The target is a putative glutathione-dependent formaldehyde-activating enzyme (GFA) from Betaproteobacteria.

Target sequence: MLTGGCLCGAVRYRFTGTPSRVSYCHCSQCRRFTGAPVFAAALVARETLVVEGEPREYRSSRHGIRQFCGTCGSSLFFAFDTRADQIEILLGTLDDAADVVPTFHGFDAARIPWFDVKDDLPRHAAMP

Starting minibinder: NKELIESVKEYIEMMEEYYDEYSPEDMKAATLYYIKKLKKESGDDDDIFDEAYEELEEFEDSSKDLEKALELFVKIFKKLLKHIKK

Computed backbone of the complex, before any changes:
């Protein structure tokens, strides 16, 4: 079981089970959502996630929903409503992220050139 | 090169469904990557690839017209994939 939350503690969460995907995304939308040079998230079954508090929502596209804390601004979750059984948890909001390790880079074609993680992971031009 | 062709088809499907979740400039960057990789792995020097580069470079990614971006990028790939399938 893993736990996390926003900076101020107004939104907390826990989840059980194993993420089906853990990845980086370098796309510009994800960078703006996080305010960091890269987005990193774990894709989990929504039924395994319990959230306490009320994150705010931003509908970023016809299908994309990005959630954040309305009090402190922390970016927390991302989901497509076409895949309602799944949700991404941003790794930077985990209390302990040490064993939740990305296995690939998505949208590496949009990566900021000066930000290059030294690894041997697969790099996809878009999302696989 | 069957794996690459499948990756390109998956990218087209992603664009058709989720184009408005990504910026035109990010899609252009991914599109350029796949055009280059298709040319390299095909070993084909047909000018269709140079024409694709030119069409892509003339697209202004600041246009904000996501539907025109989608139409162009998908059109480019359909031409290239048809050419390669021979």
């Amino acid at each position: 079981m893993l736990t996390g939350g926003c900076l101020c503690g107004a939104v907390r969460y826990r989840f059980t089970g194993t993420p089906s995907r853990v990845s980086y995304c370098h796309c510009s939308q994800c960078r703006r959502f996080t305010g960091a040079p890269v987005f990193a998230a774990a894709l989990v079954a929504r039924e395994t996630l319990v959230v306490e508090g009320e994150p705010r929502e931003y509908r970023s596209s016809r299908h994309g929903i990005r959630q954040f804390c309305g009090t402190c601004g922390s970016s927390l979750f991302f989901a497509f409503d076409t895949r309602a059984d799944q949700i991404e948890i941003l790794l930077g909001t985990l209390d302990d992220a040490a064993d939740v390790v990305p296995t690939f880079h998505g949208f590496d074609a949009a990566r900021i050139p000066w930000f290059d993680v030294k690894d041997d992971l697969p790099r996809h031009a878009a999302m696989p | 090169n069957k794996e690459l062709i499948e990756s390109v088809k998956e990218y087209i499907e992603m664009m058709e469904e989720y184009y408005d979740e990504y910026s035109p400039e990010d899609m252009k960057a991914a599109t350029l990557y796949y055009i280059k990789k298709l040319k390299k792995e095909s070993g084909d020097d047909d000018d269709i690839f140079d024409e694709a580069y030119e069409e892509l470079e003339e697209f202004e990614d600041s246009s904000k017209d996501l539907e025109k971006a989608l139409e162009l990028f998908v059109k480019i790939f359909k031409k290239l994939l048809k050419h390669i399938k021979k």

All structures and outcomes described here were computed, and none was measured experimentally.

## Trial 1: M14F and S23E

Relative to the starting design, our first template, M14F with S23E was predicted to be detrimental to binding. In the binder's first helix, F14 kept the methionine's contact with target F107 and added M127. In the following loop, E23 lay against target Q29 but gave up the serine's hydrogen bond to S28, a loss that may have outweighed the added contacts.

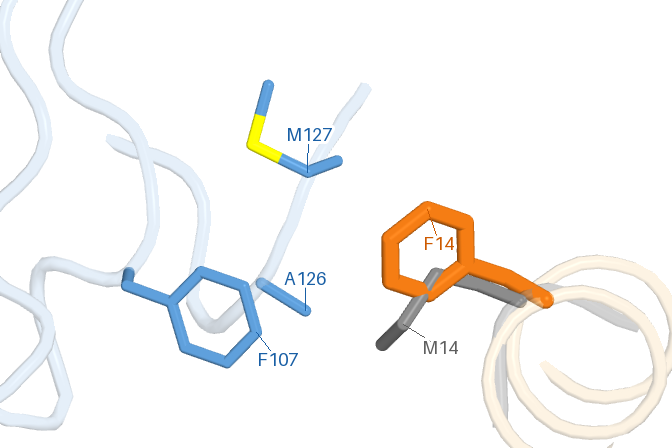
M14F beside target F107, A126 and M127, with the old side chain gray, the new one orange and the target's residues blue. Only one of the repeated predictions is pictured each time, with dashes for its possible hydrogen bonds; a bond that most other predictions lack is treated as absent in the text.

## Trial 2: E21D and S23E

The predicted affinity of the E21D/S23E variant increased, and it became the template. At the end of the first helix, E21 had reached target S60, S61 and R66. The shorter D21 instead hydrogen-bonded to S61, H63 and the backbone of R62 and H63, suggesting a closer fit to this target loop. Binder E23 and E25 also gained hydrogen bonds, to target Q29 and S28 respectively. Since S23E had also appeared in trial 1, the aspartate was the likelier contributor, though it was never tested alone.

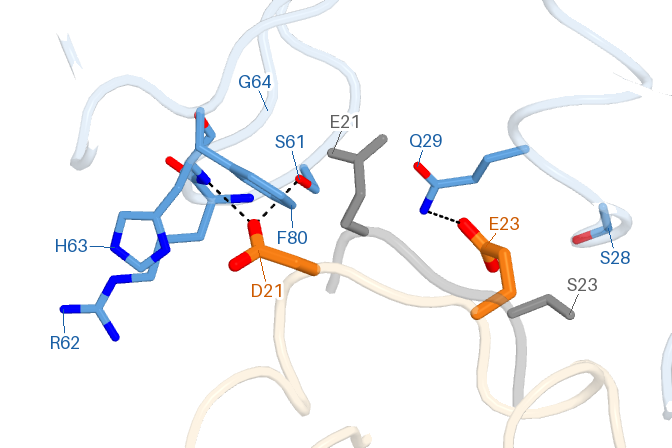
E21D and S23E with target S28, Q29, S61, R62, H63 and F80.

## Trial 3: E23S and D26Y

The E23S/D26Y variant was expected to lose much of its affinity, and could not be placed reliably on the target. In the second helix, D26 had nestled against target C27, S28 and F107, hydrogen-bonding to both the side chain and backbone of S28. E23S merely restored the starting serine, so I suspected the bulky tyrosine.

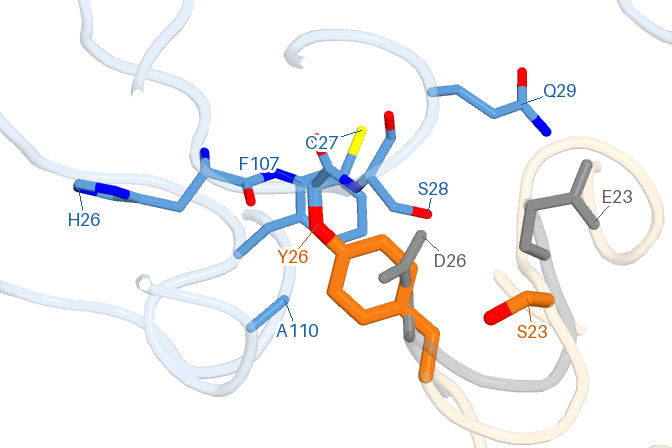
D26Y and E23S with target C27, S28, Q29 and F107.

## Trial 4: D26Q and Y34S

For D26Q with Y34S, the computed verdict was a severely impaired binder, again without a dependable binding mode. Glutamine is longer than aspartate and uncharged, so it may not have reproduced the bonds to target S28. Serine also removed the ring that had rested on target A125.

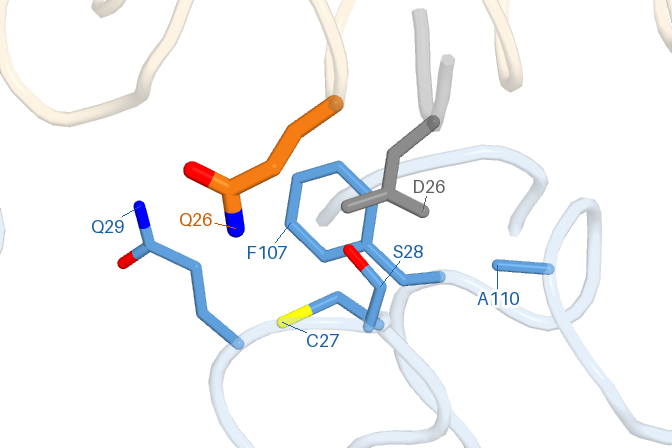
D26Q near target C27, S28, Q29 and F107.

## Trial 5: D20N and D21S

With D20N and D21S introduced, predicted affinity fell sharply. N20 retained the backbone hydrogen bond to target R62 but lost the salt bridge. S21 still touched target F80, yet made none of the aspartate's hydrogen bonds. Losing that network seemed the larger cost.

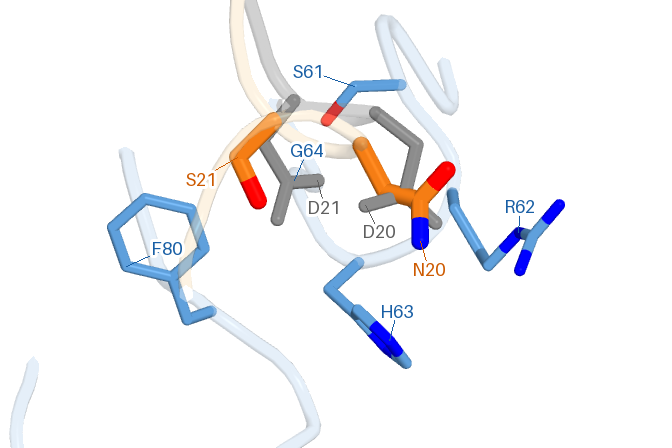
D21S and D20N with target S61, R62, H63 and F80.

## Trial 6: E23I and E25D

E23I with E25D was likely to be strongly detrimental to binding compared with the template. I23 stayed against target Q29 without hydrogen-bonding to it, while the shorter D25, early in the second helix, lost hold of target S28. Both mutations thus weakened contact with the same short target helix.

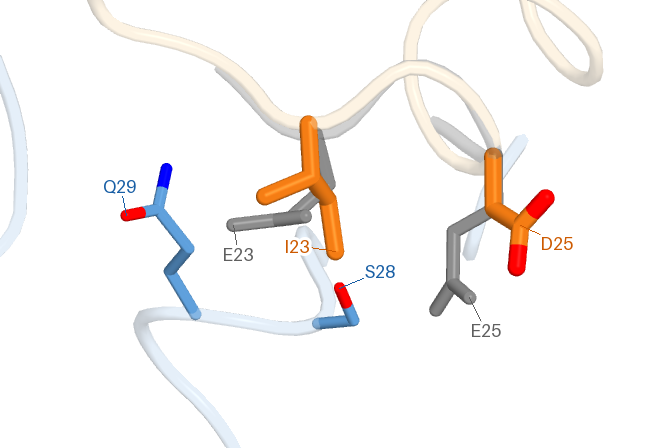
E23I and E25D beside target S28 and Q29.

## Trial 7: E25R and E54K

The modelled affinity of the E25R/E54K variant increased, and both mutations were carried forward. The contacts offered little explanation. R25 still lay against target S28, but lost the hydrogen bond and brought a positive charge near target R32. Binder Y22 gained target M127, E23 lost its bond to Q29, and position 54, in the third helix, stayed out of the interface.

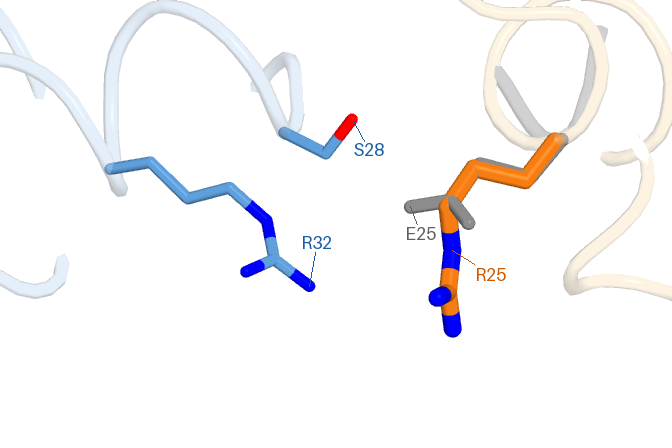
E25R with target S28 and R32.

## Trial 8: Y11N and A29G

The Y11N/A29G variant was predicted to lose considerable affinity. Y11 in the first helix had covered target A126, and A29 in the second had fitted against target A109 and A110. Their replacements only grazed A126 and A109. Both removed nonpolar contact, and glycine may also have loosened the helix.

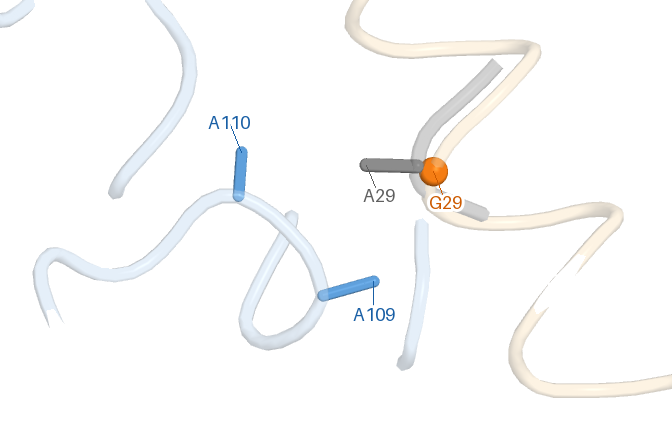
A29G opposite target A109 and A110.

## Trial 9: A29V and A30E

The prediction for A29V with A30E was a badly impaired binder. Despite its size, V29 made less contact with target A109 and A110 than alanine had. E30 left target A125 for F107 and A109, putting a charge against nonpolar side chains. Binder R25 and D26 lost contacts too, as though the helix could no longer sit as closely.

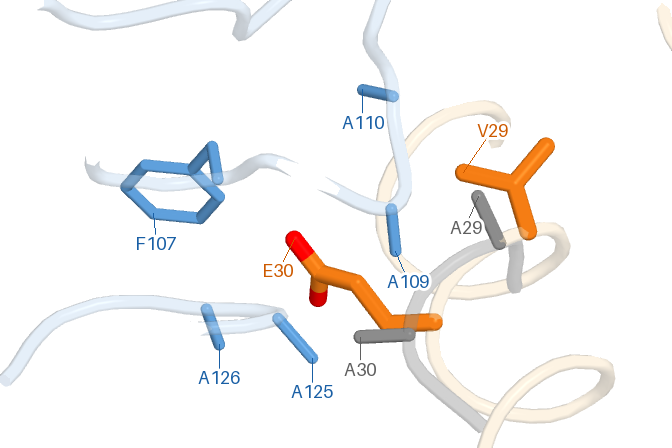
A30E and A29V with target F107, A109, A110 and A125.

## Trial 10: A29G and Y34N

With A29G and Y34N in place, computed affinity fell steeply. G29 again only brushed target A109, and N34 lost the tyrosine's contact with A125. Binder Y11 and Y22 also came away from target A126 and M127, suggesting a looser grip on the target's C-terminal tail.

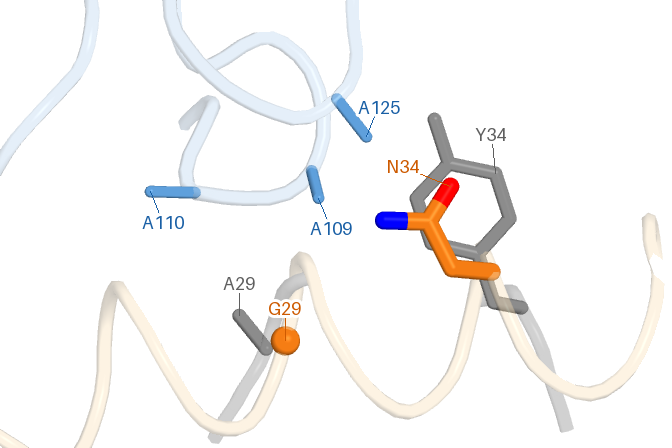
A29G and Y34N with target A109, A110 and A125.

## Trial 11: D26A and A30T

D26A with A30T was expected to be highly detrimental to binding. A26 kept target F107 but lost C27 and the hydrogen bonds to S28, while T30 bonded to the backbone of target A126. The binder shifted, gaining contacts through E17 and Y18 but breaking the backbone bond between its D20 and target R62. The new contacts apparently did not compensate.

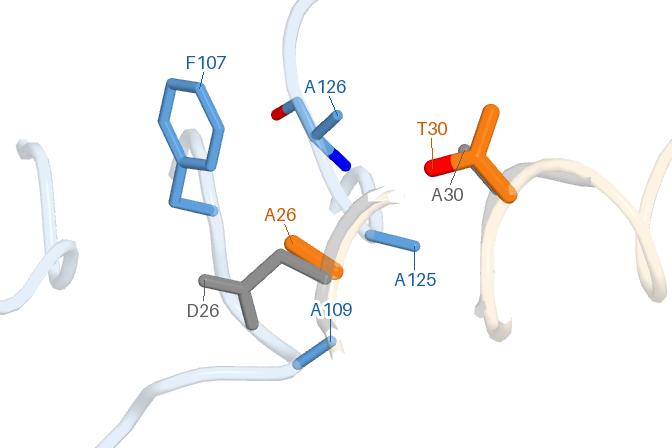
D26A and A30T near target F107, A109, A125 and A126, with the old binder laid onto the new pose.

## Trial 12: D20L and D26L

The predicted affinity of the D20L/D26L variant decreased greatly, and no convincing complex emerged. Leucine could provide neither D20's salt bridge to target R62 nor D26's side-chain hydrogen bonds to S28. Given the earlier replacements of D26, I suspected that position most.

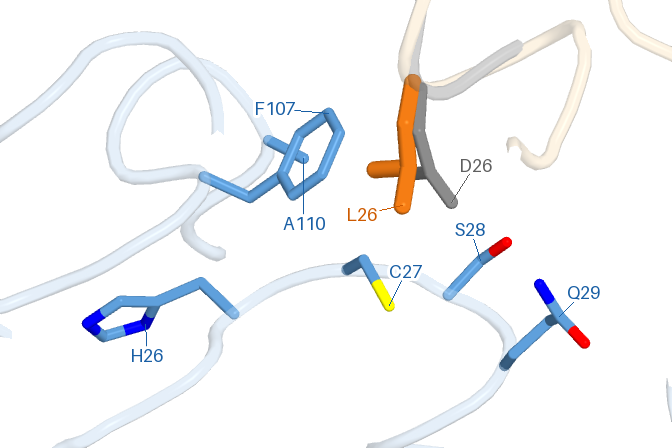
D26L near target C27, S28 and F107, with the variant laid onto the template's pose.

## Trial 13: M14E and Y22N

The M14E/Y22N variant was predicted to keep roughly the template's affinity and was not adopted. M14 had only skimmed target A126, so little was lost when E14 made no lasting contact. In the loop, N22 held target F107 but released M127, suggesting that this ring was dispensable.

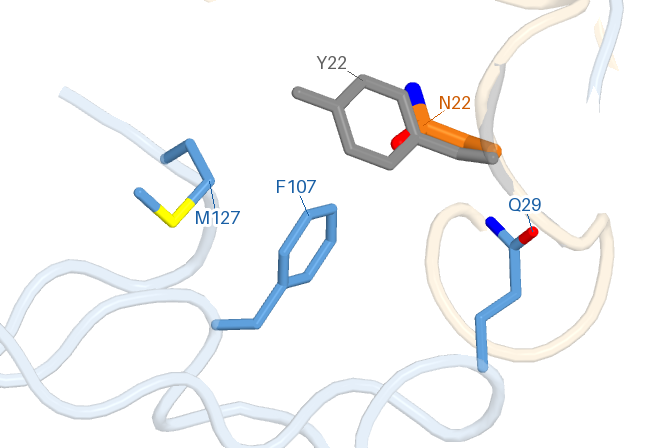
Y22N with target Q29, F107 and M127.

## Trial 14: Y22F and A30S

Y22F with A30S was computed to be an essentially equivalent binder, leaving the template unchanged. F22 preserved the contacts with target F107 and M127, so the tyrosine hydroxyl seemed unnecessary. S30 stayed against target A125 and hydrogen-bonded to its backbone, probably being small enough to occupy the alanine's place.

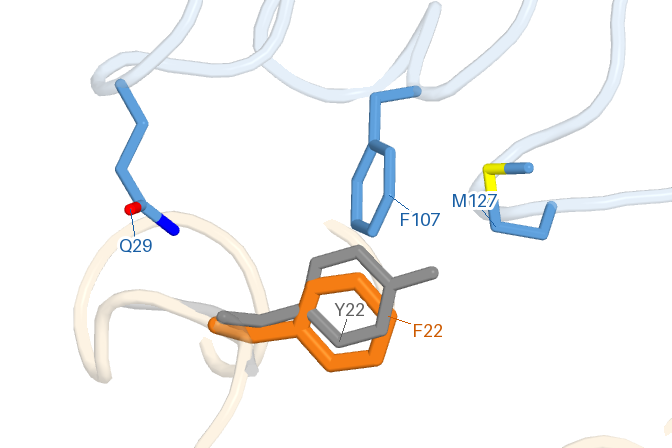
Y22F with target Q29, F107 and M127.

## Trial 15: D26G and A30Y

With D26G and A30Y introduced, predicted affinity plunged and the binder's placement became uncertain. Glycine removed the side chain that bonded to target S28, and tyrosine put a large ring where a methyl group had met A125. Either could have been enough.

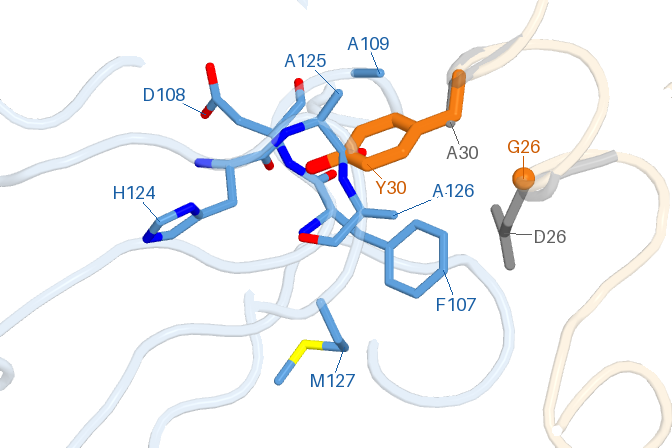
A30Y and D26G near target F107, A109, A125 and A126, with the variant laid onto the template's pose.

## Trial 16: M14L and D20S

M14L with D20S was likely to be about neutral for binding, and the template stood. L14 picked up target M127 as binder Y22 let it go. S20 lost the salt bridge to target R62 but still lay against it and kept the backbone hydrogen bond. The charge therefore looked expendable, pointing back to D21S as the problem in trial 5.

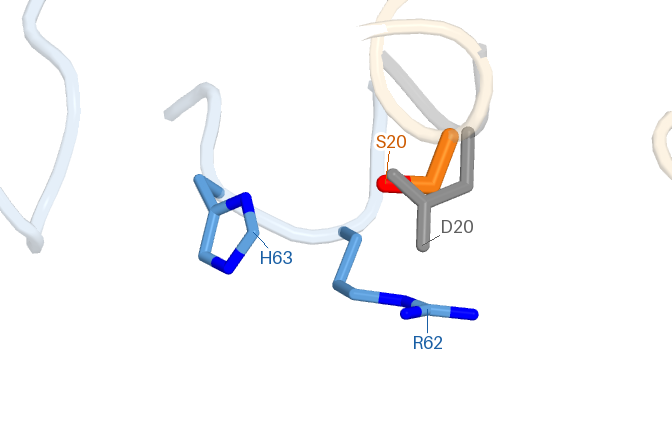
D20S beside target R62 and H63.

## Trial 17: M14F and D20F

The expected affinity of the M14F/D20F variant increased, making it the new template. Where M14 had made only glancing contact, F14 met target F107, A126 and M127, although binder Y22 lost M127. F20 kept the backbone bond to target R62 and, in place of the salt bridge, lay against both R62 and H63. Broader packing plausibly explained the gain, but neither ring was tested alone, and M14F had been part of the setback in trial 1.

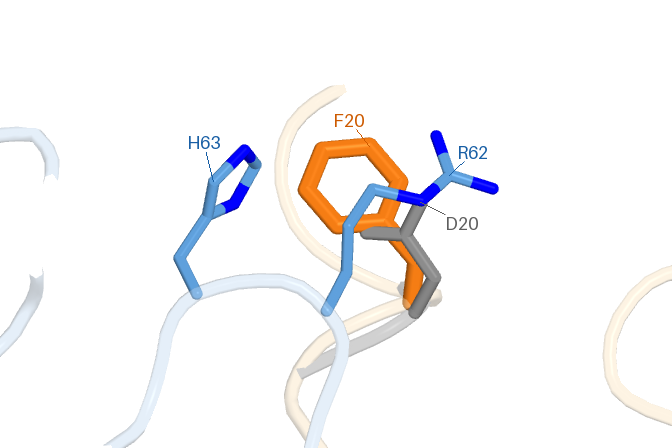
D20F beside target R62 and H63.

## Trial 18: Y34I and A69L

The Y34I/A69L variant was predicted to lose a great deal of affinity. I34 still touched target A125, and position 69, in the fourth helix, remained outside the interface. A few contacts formed elsewhere, but binder Y11 lost target A126, R25 lost S28, and F20 lost its backbone bond to R62. The effect seemed indirect, perhaps through altered packing of the binder's helices.

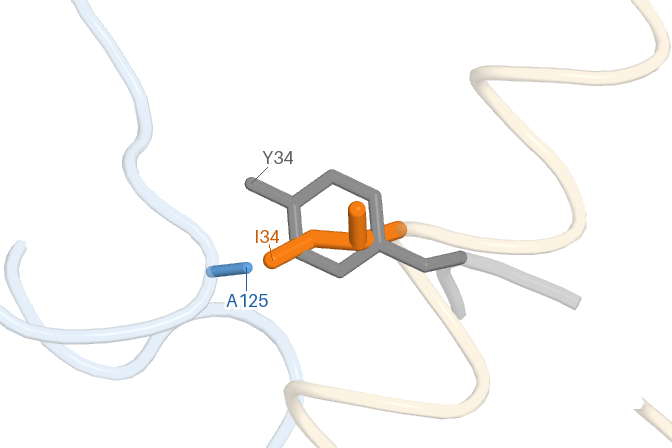
Y34I beside target A125.

## The resulting design

The best design came from trial 17. It carried M14F, D20F, E21D, S23E, E25R and E54K, and was predicted to bind far better than the start, with a confidently modelled interface.

Final sequence: NKELIESVKEYIEFMEEYYFDYEPRDMKAATLYYIKKLKKESGDDDDIFDEAYKELEEFEDSSKDLEKALELFVKIFKKLLKHIKK

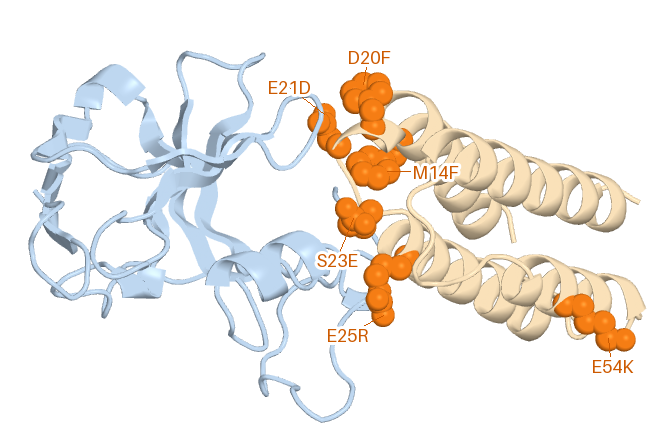
The final complex, with the target pale blue, the binder pale orange and side chains that differ from the start as orange spheres.

## What the target wants

Mutations always came in pairs, so these preferences are inferred. The predictions favored two aspartates on the binder: D21 hydrogen-bonding to the target's S61–H63 loop, and D26 to target S28. Every variant that replaced either one fared much worse.

They also favored small residues facing the target's alanines, with alanine at binder position 29 and alanine or serine at 30. Around these, Y11, Y33 and Y34 covered target A125 and A126. Phenylalanines at 14 and 20 were favored together, against the target's F107/M127 patch and R62/H63 respectively, although those positions and 22 tolerated smaller or polar residues. E23 and R25 were retained beside target Q29 and S28, without a clear chemical reason.

The predictions argued against losing either aspartate, glycine or valine at 29, anything larger than serine at 30, replacing Y11 or Y34, and combining I23 with D25.